Redesigning a minibinder against a DUF3990 protein

The target is a DUF3990 domain-containing protein from Lactobacillus kefiranofaciens.

Target sequence: MNKVRLYHGSNVPVYVPEIRVTYPHDFGNAFYVTSDFRQAKKWALHKAKYSGKAYVSCYTMDKEVLRYIRTLYFNQPSKKWLDLVVKCRQNKYQPNGDLIIGPVMDGRKSWISLRLYSQHKLTYEETLDRLNTHVLSDQWAFTGIRALSFLNFCEVIEV

Starting binder: MSEEMKAILAEVKEIVEKQPPVDPEEPDADQATIDRLAELARRLNEAKKAAGDESSFYYPLFDGDAGKWVVHEEPLN

Backbone model:
């Protein structure tokens, strides 16, 4: 069986994933996971600083699901990726597809740089220079309920 | 690789090359192209299965950096 393992880091276990309308992240309102356990652990530890304990919830998804859903893919930071992230974070666009996969925005400096870019105070090139240039983990944003239904819960790990 | 698969891959390449880029906010603006690439991917998978090749499968994917639909090959373990 050919499955991908996906991880969600939080201060609570997530047995049943949901698309919550709180404030949109890089790809809008979605359920966010990563294939990189270390990235999920980082998310969990960050949230645990403010409340609760650090949990990584693990899921699997059949790779064959990719045949039946619409996936938007970004291999690397790019102008198109940056412009989409800015619009989503500003609540000016909510993706209407099934799944978006791309590099994860990481760190407070990145958020400040995005604001300056959106205000036209930085060019695209200046903004990317300020963003974390280390190899970035992926993020998988399940923007549609149908795509989200293909995640199969497997376990929760306290980290 | 069968002659059928070679012909299908050549058609995929032509479609992808001729496809005008679209904005990632409008990924399904050309439904006819999406439908054709999905059909070609299905035919590639049928030809692979008929030859006993289960090492991978093909599916349509929107390449956000290029602004184009492509046919991606996903390896199986």
């Amino acid at each position: 069986m050919n499955k991908v393992r996906l991880y969600h880091g939080s201060n609570v276990p997530v047995y049943v994933p949901e698309i919550r309308v709180t404030y949109p992240h890089d790809f809008g309102n979605a359920f966010y996971v990563t294939s990189d356990f270390r990235q999920a652990k980082k998310w969990a530890l960050h949230k645990a600083k403010y409340s609760g304990k650090a949990y990584v919830s693990c899921y699997t998804m059949d790779k064959e699901v990719l045949r039946y859903i619409r996936t938007l893919y970004f291999n690397q930071p790019s102008k198109k990726w940056l412009d989409l992230v800015v619009k989503c974070r500003q609540n000016k666009y909510q993706p209407n597809g099934d799944l978006i996969i791309g590099p994860v925005m990481d760190g407070r400096k990145s958020w400040i740089s995005l604001r300056l870019y959106s205000q036209h105070k930085l060019t695209y090139e200046e903004t990317l220079d300020r963003l974390n240039t280390h190899v970035l983990s992926d993020q998988w944003a399940f923007t549609g309920i149908r795509a989200l239904s293909f995640l199969n819960f497997c376990e929760v790990i306290e980290v | 690789m069968s002659e059928e698969m070679k012909a299908i891959l050549a058609e995929v390449k032509e479609i992808v090359e001729k496809q005008p880029p679209v904005d990632p906010e409008e990924p399904d603006a050309d439904q006819a192209t999406i439908d054709r690439l999905a059909e070609l991917a299905r035919r590639l998978n049928e030809a692979k299965k008929a030859a006993g090749d289960e090492s991978s499968f093909y599916y349509p994917l929107f390449d956000g950096d290029a602004g184009k639909w492509v046919v991606h090959e996903e390896p199986l373990n």

All structures and the effects of all sequence changes are computed predictions, not measurements.

Round 1, Leu61Lys/Asn77Gln, comes out behind the starting binder, our initial baseline, and cannot be placed reliably on the target. In the baseline, Leu61 on the binder's first strand lies against target Tyr73, while the terminal Asn77 has no steady partner. Lysine probably covers that aromatic ring less well than leucine.

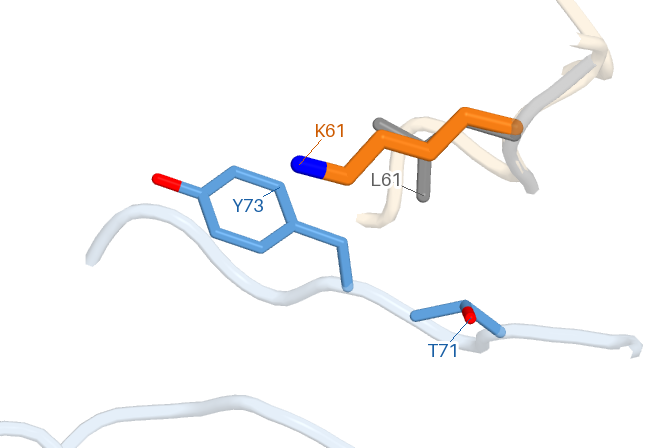
Leu61Lys overlaid on the earlier pose, with the old side chain gray, the new one orange, and target Thr71 and Tyr73 blue. Here and below, any dashes link polar atoms that lie close in one sampled model; only those that persist from model to model count as bonds in the text.

In round 2, Tyr59Arg/Gly64Arg falls behind, with no dependable pose. Binder Tyr59 had rested on target Leu66 and Arg67, and binder Gly64 made a backbone hydrogen bond with target Tyr73. One arginine may be repelled by Arg67, and the other may strain a loop suited to glycine.

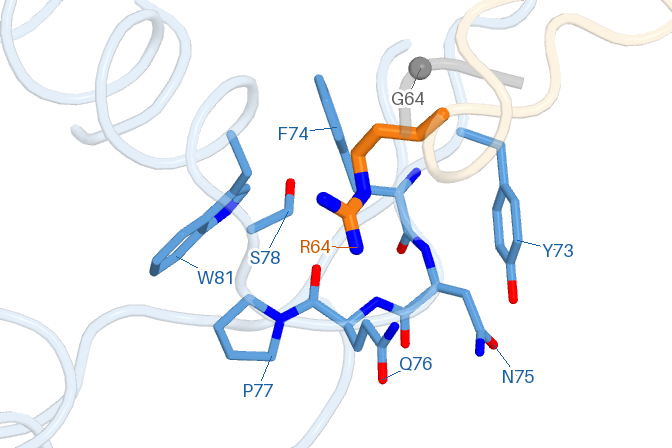
Gly64Arg overlaid on the earlier pose, near target Tyr73 through Ser78 and Trp81.

Round 3 tries Leu76Trp/Asn77Asp, which trails the baseline and leaves the placement uncertain. Leu76, in the binder's tail, had leaned on target Asn2. Tryptophan may be too bulky there, or the added negative charge unwelcome.

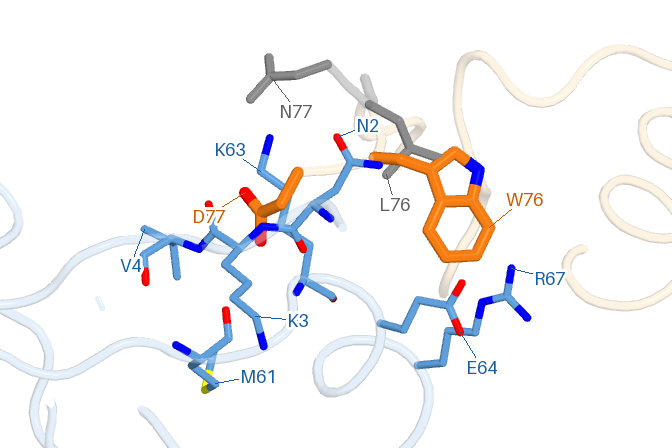
Leu76Trp/Asn77Asp overlaid on the earlier pose, near target Asn2, Lys63 and Glu64.

Pro21Asp/Pro60Leu comes out ahead in round 4 and becomes the baseline. Neither proline had a steady target contact. Now Asp21, in a binder loop, forms a salt bridge with target Lys80, and binder Leu60 grazes target Ile69, although binder Pro24 leaves target Leu72. The charge pair could explain the gain, but so could a more regular first strand, since proline lacks the amide hydrogen used in sheets.

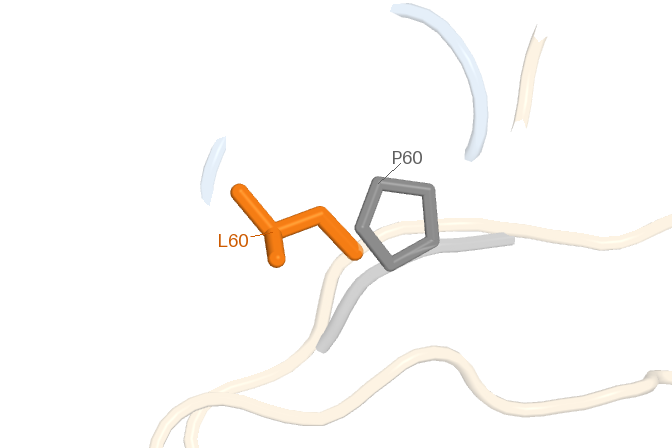
Pro60Leu, with no target residue near enough to draw.

Round 5, Phe57Trp/Phe62Ala, lands far behind, without a reliable pose. Binder Phe57 had nestled against Lys63, Glu64 and Arg67 on a target helix. Binder Phe62 paired its backbone with target Thr71 and Tyr73 while covering Leu72 and Phe74. Alanine would strip away that hydrophobic cover, and tryptophan may crowd the helix.

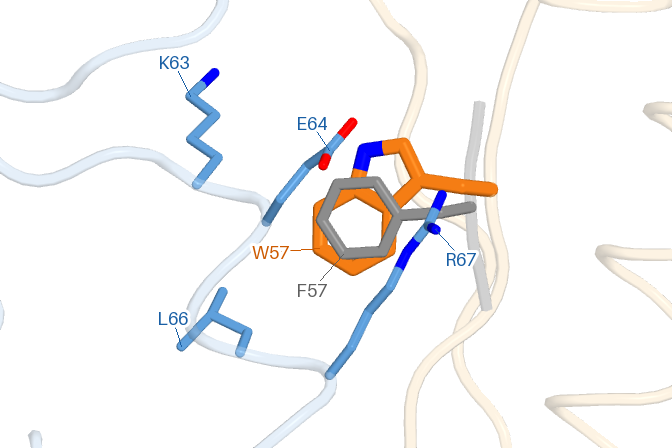
Phe57Trp beside target Lys63, Glu64, Leu66 and Arg67.

With Phe57Tyr/Asp65Ser, round 6 also finishes far behind, its placement unresolved. Tyrosine adds only a hydroxyl to the ring facing the target helix, and serine shortens a binder loop residue that touched target Asn75. The hydroxyl may be hard to accommodate, but the contacts do not explain so large a drop.

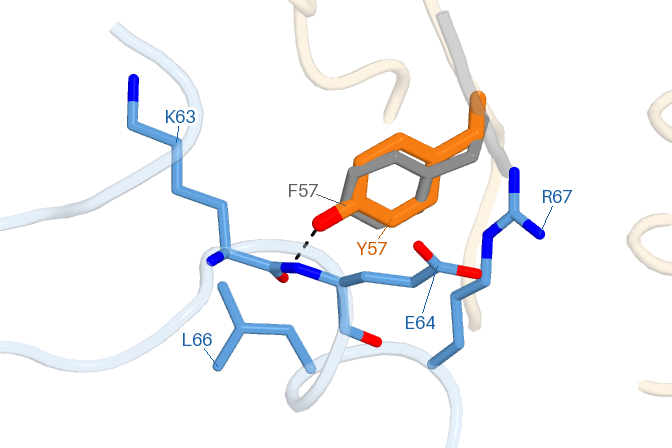
Phe57Tyr beside target Lys63, Glu64, Leu66 and Arg67.

Round 7 brings Trp69Tyr/Asn77Trp, and the prediction puts it far behind, with no trustworthy pose. Trp69, on the binder's second strand, had spanned target Arg70 and Leu72, and binder Asn77 skimmed target Met1 and Asn2. A smaller ring may cover the target strand poorly, while the tail may have nowhere to put a large one.

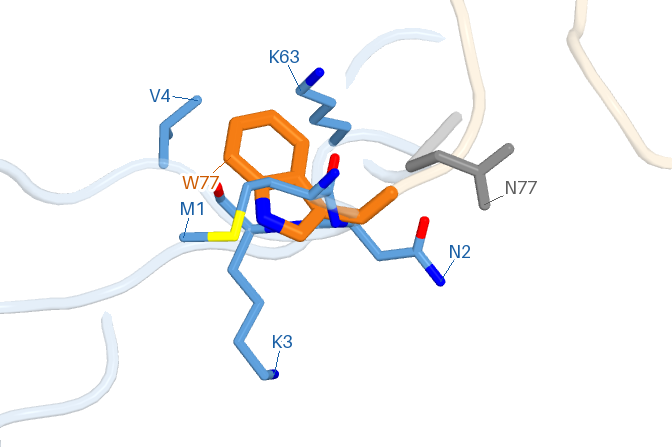
Asn77Trp overlaid on the earlier pose, near target Met1 through Val4 and Lys63.

Leu60Glu/Asn77Met, in round 8, comes out far behind and fails to dock convincingly. Both original residues only brushed the target, so lost contacts explain little. Glutamate may support the binder's strand less well than leucine, or sit poorly near hydrophobic target Ile69.

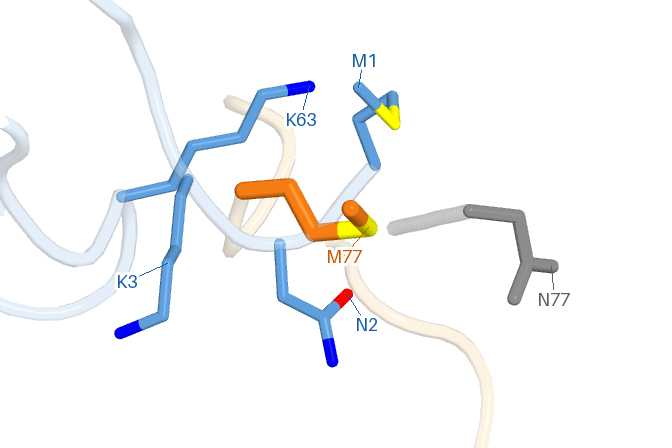
Asn77Met overlaid on the earlier pose, near target Met1, Asn2, Lys3 and Lys63.

In round 9, Pro27Glu/Phe57Met ends up behind, and the binder adopts a different pose. Its loop residue 27, formerly just touching target Leu72, now forms a salt bridge with target Lys109. Its Met57 meets target Lys47, whereas the phenylalanine lay on the helix around Lys63. Losing the ring may loosen the original site, or the new charge may favor another.

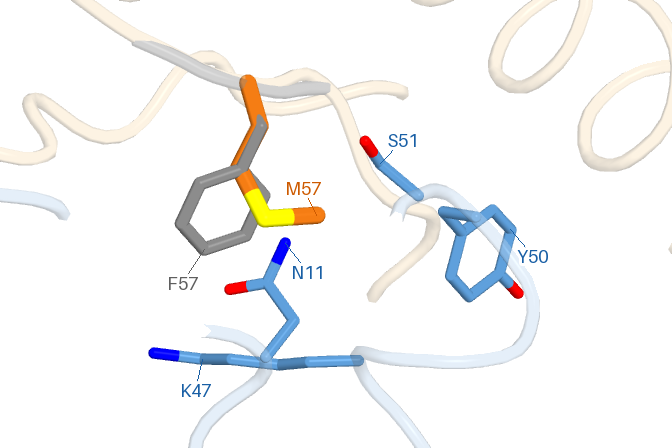
Phe57Met with the old binder overlaid on the new pose, near target Asn11, Lys47, Tyr50 and Ser51.

Round 10, Phe57Gln/Tyr58Trp, drops far behind, with no settled placement. Binder Tyr58 had only grazed target Arg67, so the likelier cause is trading the broad ring at 57 for a flexible polar chain. Four different replacements of Phe57 have now lost ground, though each came with a second change.

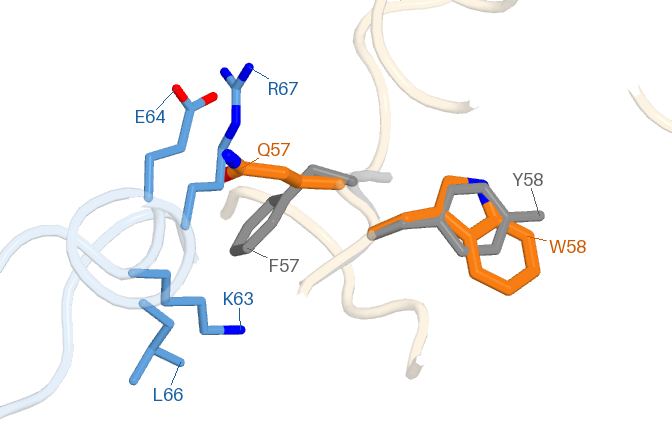
Phe57Gln/Tyr58Trp overlaid on the earlier pose, beside target Lys63, Glu64, Leu66 and Arg67.

Round 11 tries Asp23Pro/Ala51Ser, which moves ahead and is carried forward. Neither position, one in a binder loop and one in its second helix, contacts the target steadily before or after. Elsewhere, binder Pro24 regains target Leu72, and binder Glu25 settles against target Leu84 while losing a backbone hydrogen bond to target Tyr93. Proline may stiffen the loop that presents these neighbors, though the serine could contribute too.

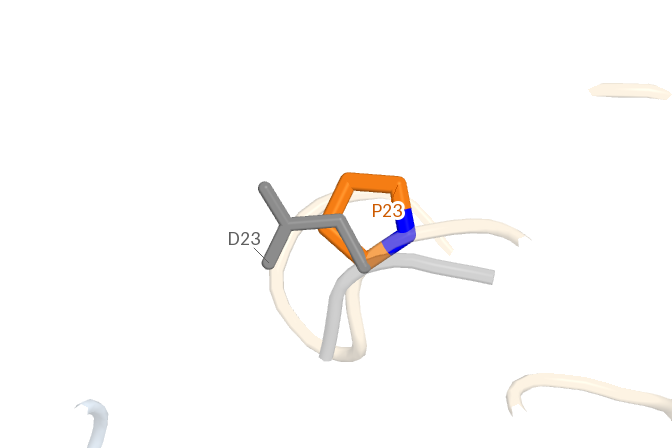
Asp23Pro, with no target residue near enough to draw.

Gly67Glu/Leu76Ile leaves round 12 far behind, with the pose in doubt. Binder Gly67 had lightly touched target Lys80, and binder Leu76 lay against target Asn2 and Lys63. Glutamate near a lysine looks attractive, but the backbone here may need glycine's freedom. Isoleucine's branching could also spoil the tail's fit.

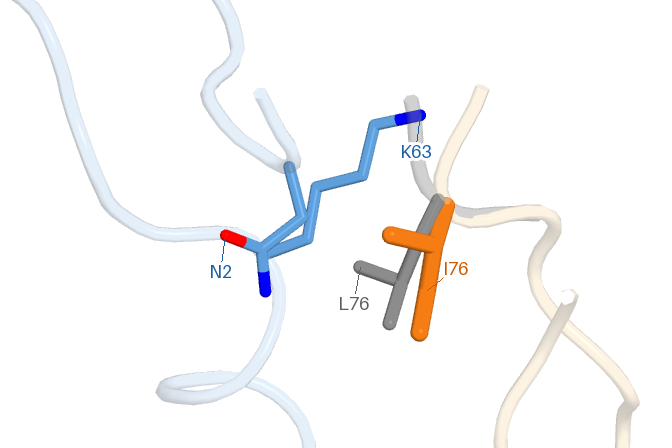
Leu76Ile beside target Asn2 and Lys63.

In round 13, Lys18Arg/His72Lys comes out ahead and becomes the baseline. Position 18, in the binder's first helix, has no steady target contact either way. On its second strand, Lys72 just reaches target Tyr73, where histidine had no consistent partner. So faint a contact hardly explains the gain.

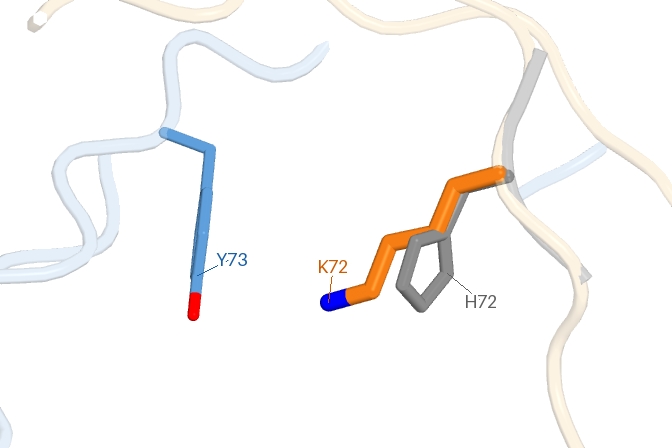
His72Lys beside target Tyr73.

Round 14, Asp21Glu/Glu74Pro, falls behind. Binder Glu21 keeps the salt bridge to target Lys80 and adds packing, but proline at binder position 74 gives up both kinds of contact with target Lys63. That lysine also loses its hydrogen bond to the backbone of binder Pro75 and its contact with binder Leu76, which shifts onto target Leu66 and Trp140. The proline therefore seems the likelier cause.

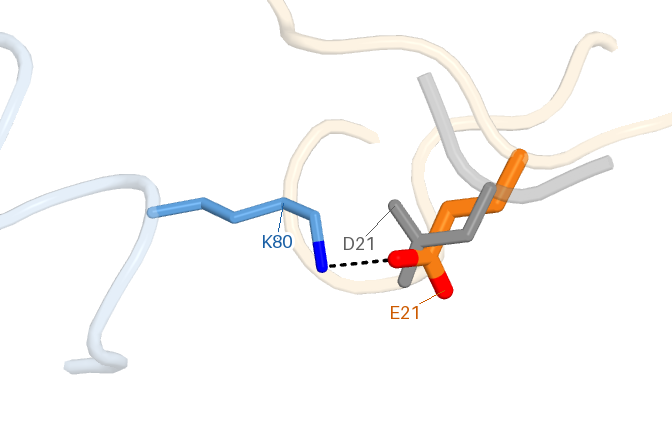
Asp21Glu beside target Lys80.

The prediction places Tyr58Asp/Glu74Val far behind in round 15. Neither new residue engages the target steadily, so the light touch on target Arg67 and the packing and salt bridge with target Lys63 disappear. Binder Asp65 also lets go of target Phe74 and Asn75. Valine is probably too short to reach the lysine, and aspartate, a poor strand former, may unsettle the binder's sheet.

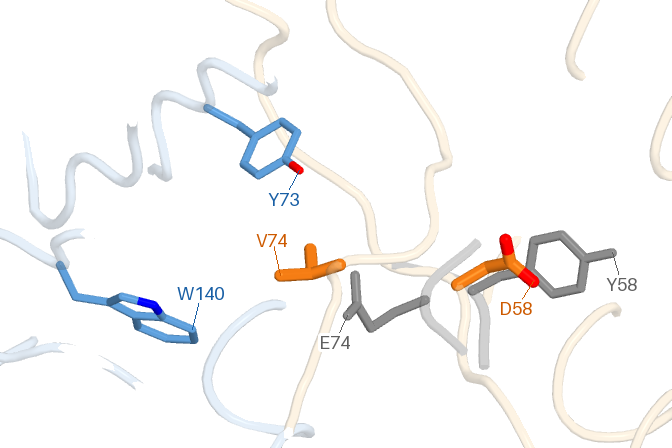
Tyr58Asp/Glu74Val with the old binder overlaid on the new pose, showing target Tyr73 and Trp140.

Round 16 brings Phe62Tyr/Glu74Arg, which comes out ahead and is kept. Binder Tyr62 preserves the backbone bonds to target Thr71 and Tyr73, and covers target Phe74 as well as Leu72. Binder Arg74 lies against target Lys63 and Leu66, even though a salt bridge has become a pair of like charges. Together with the proline and valine results, this suggests that reach and packing matter more than charge here, although neither replacement is tested alone. Elsewhere, binder Asn45 gains target Arg67, binder Trp69 gains target Leu72, binder Pro24 trades that leucine for target Leu84, and binder Asp65 releases target Phe74 and Asn75.

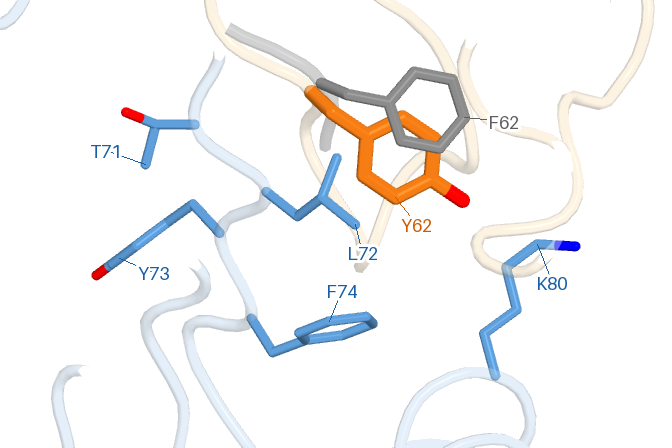
Phe62Tyr beside target Thr71 through Phe74 and Lys80.

The best design overall carries Lys18Arg/Pro21Asp/Asp23Pro/Ala51Ser/Pro60Leu/Phe62Tyr/His72Lys/Glu74Arg. It comes out far ahead of the start, with a confidently predicted interface.

Final binder: MSEEMKAILAEVKEIVERQPDVPPEEPDADQATIDRLAELARRLNEAKKASGDESSFYYLLYDGDAGKWVVKERPLN

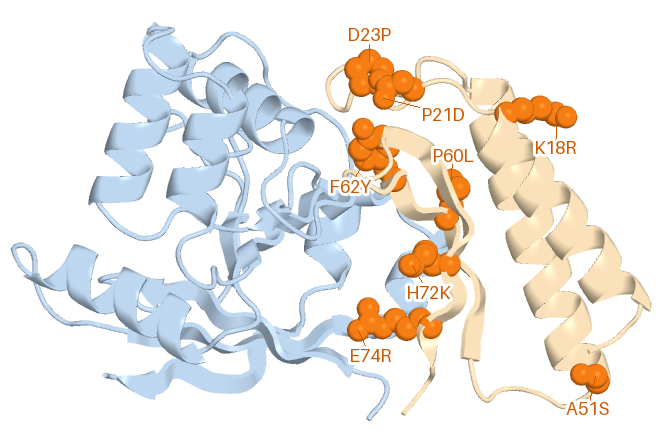
The final complex, with the target pale blue, the binder pale orange and the side chains that differ from the start as orange spheres.

The predictions favor a binder that pairs its backbone, at positions 62 and 64, with target Thr71 and Tyr73. Large hydrophobic or aromatic side chains cover that target strand: leucine at binder positions 60 and 61, an aromatic ring at 62 and tryptophan at 69. Against the target helix from Lys63 to Arg67, they favor binder Phe57 and Tyr59, plus a long side chain at 74 that need not be acidic. Binder Asp21 and Glu25 supply negative charges for target Lys80 and Lys87, with binder Pro24 packing alongside.

Because the replacements came in pairs, preferences at single positions remain inferences. With that caution, the predictions argue against replacing binder Phe57, shrinking the rings at 62 and 69, putting charges into the first strand, or shortening residue 74. They also favor leaving binder Gly64, Gly67 and the two tail residues as they are.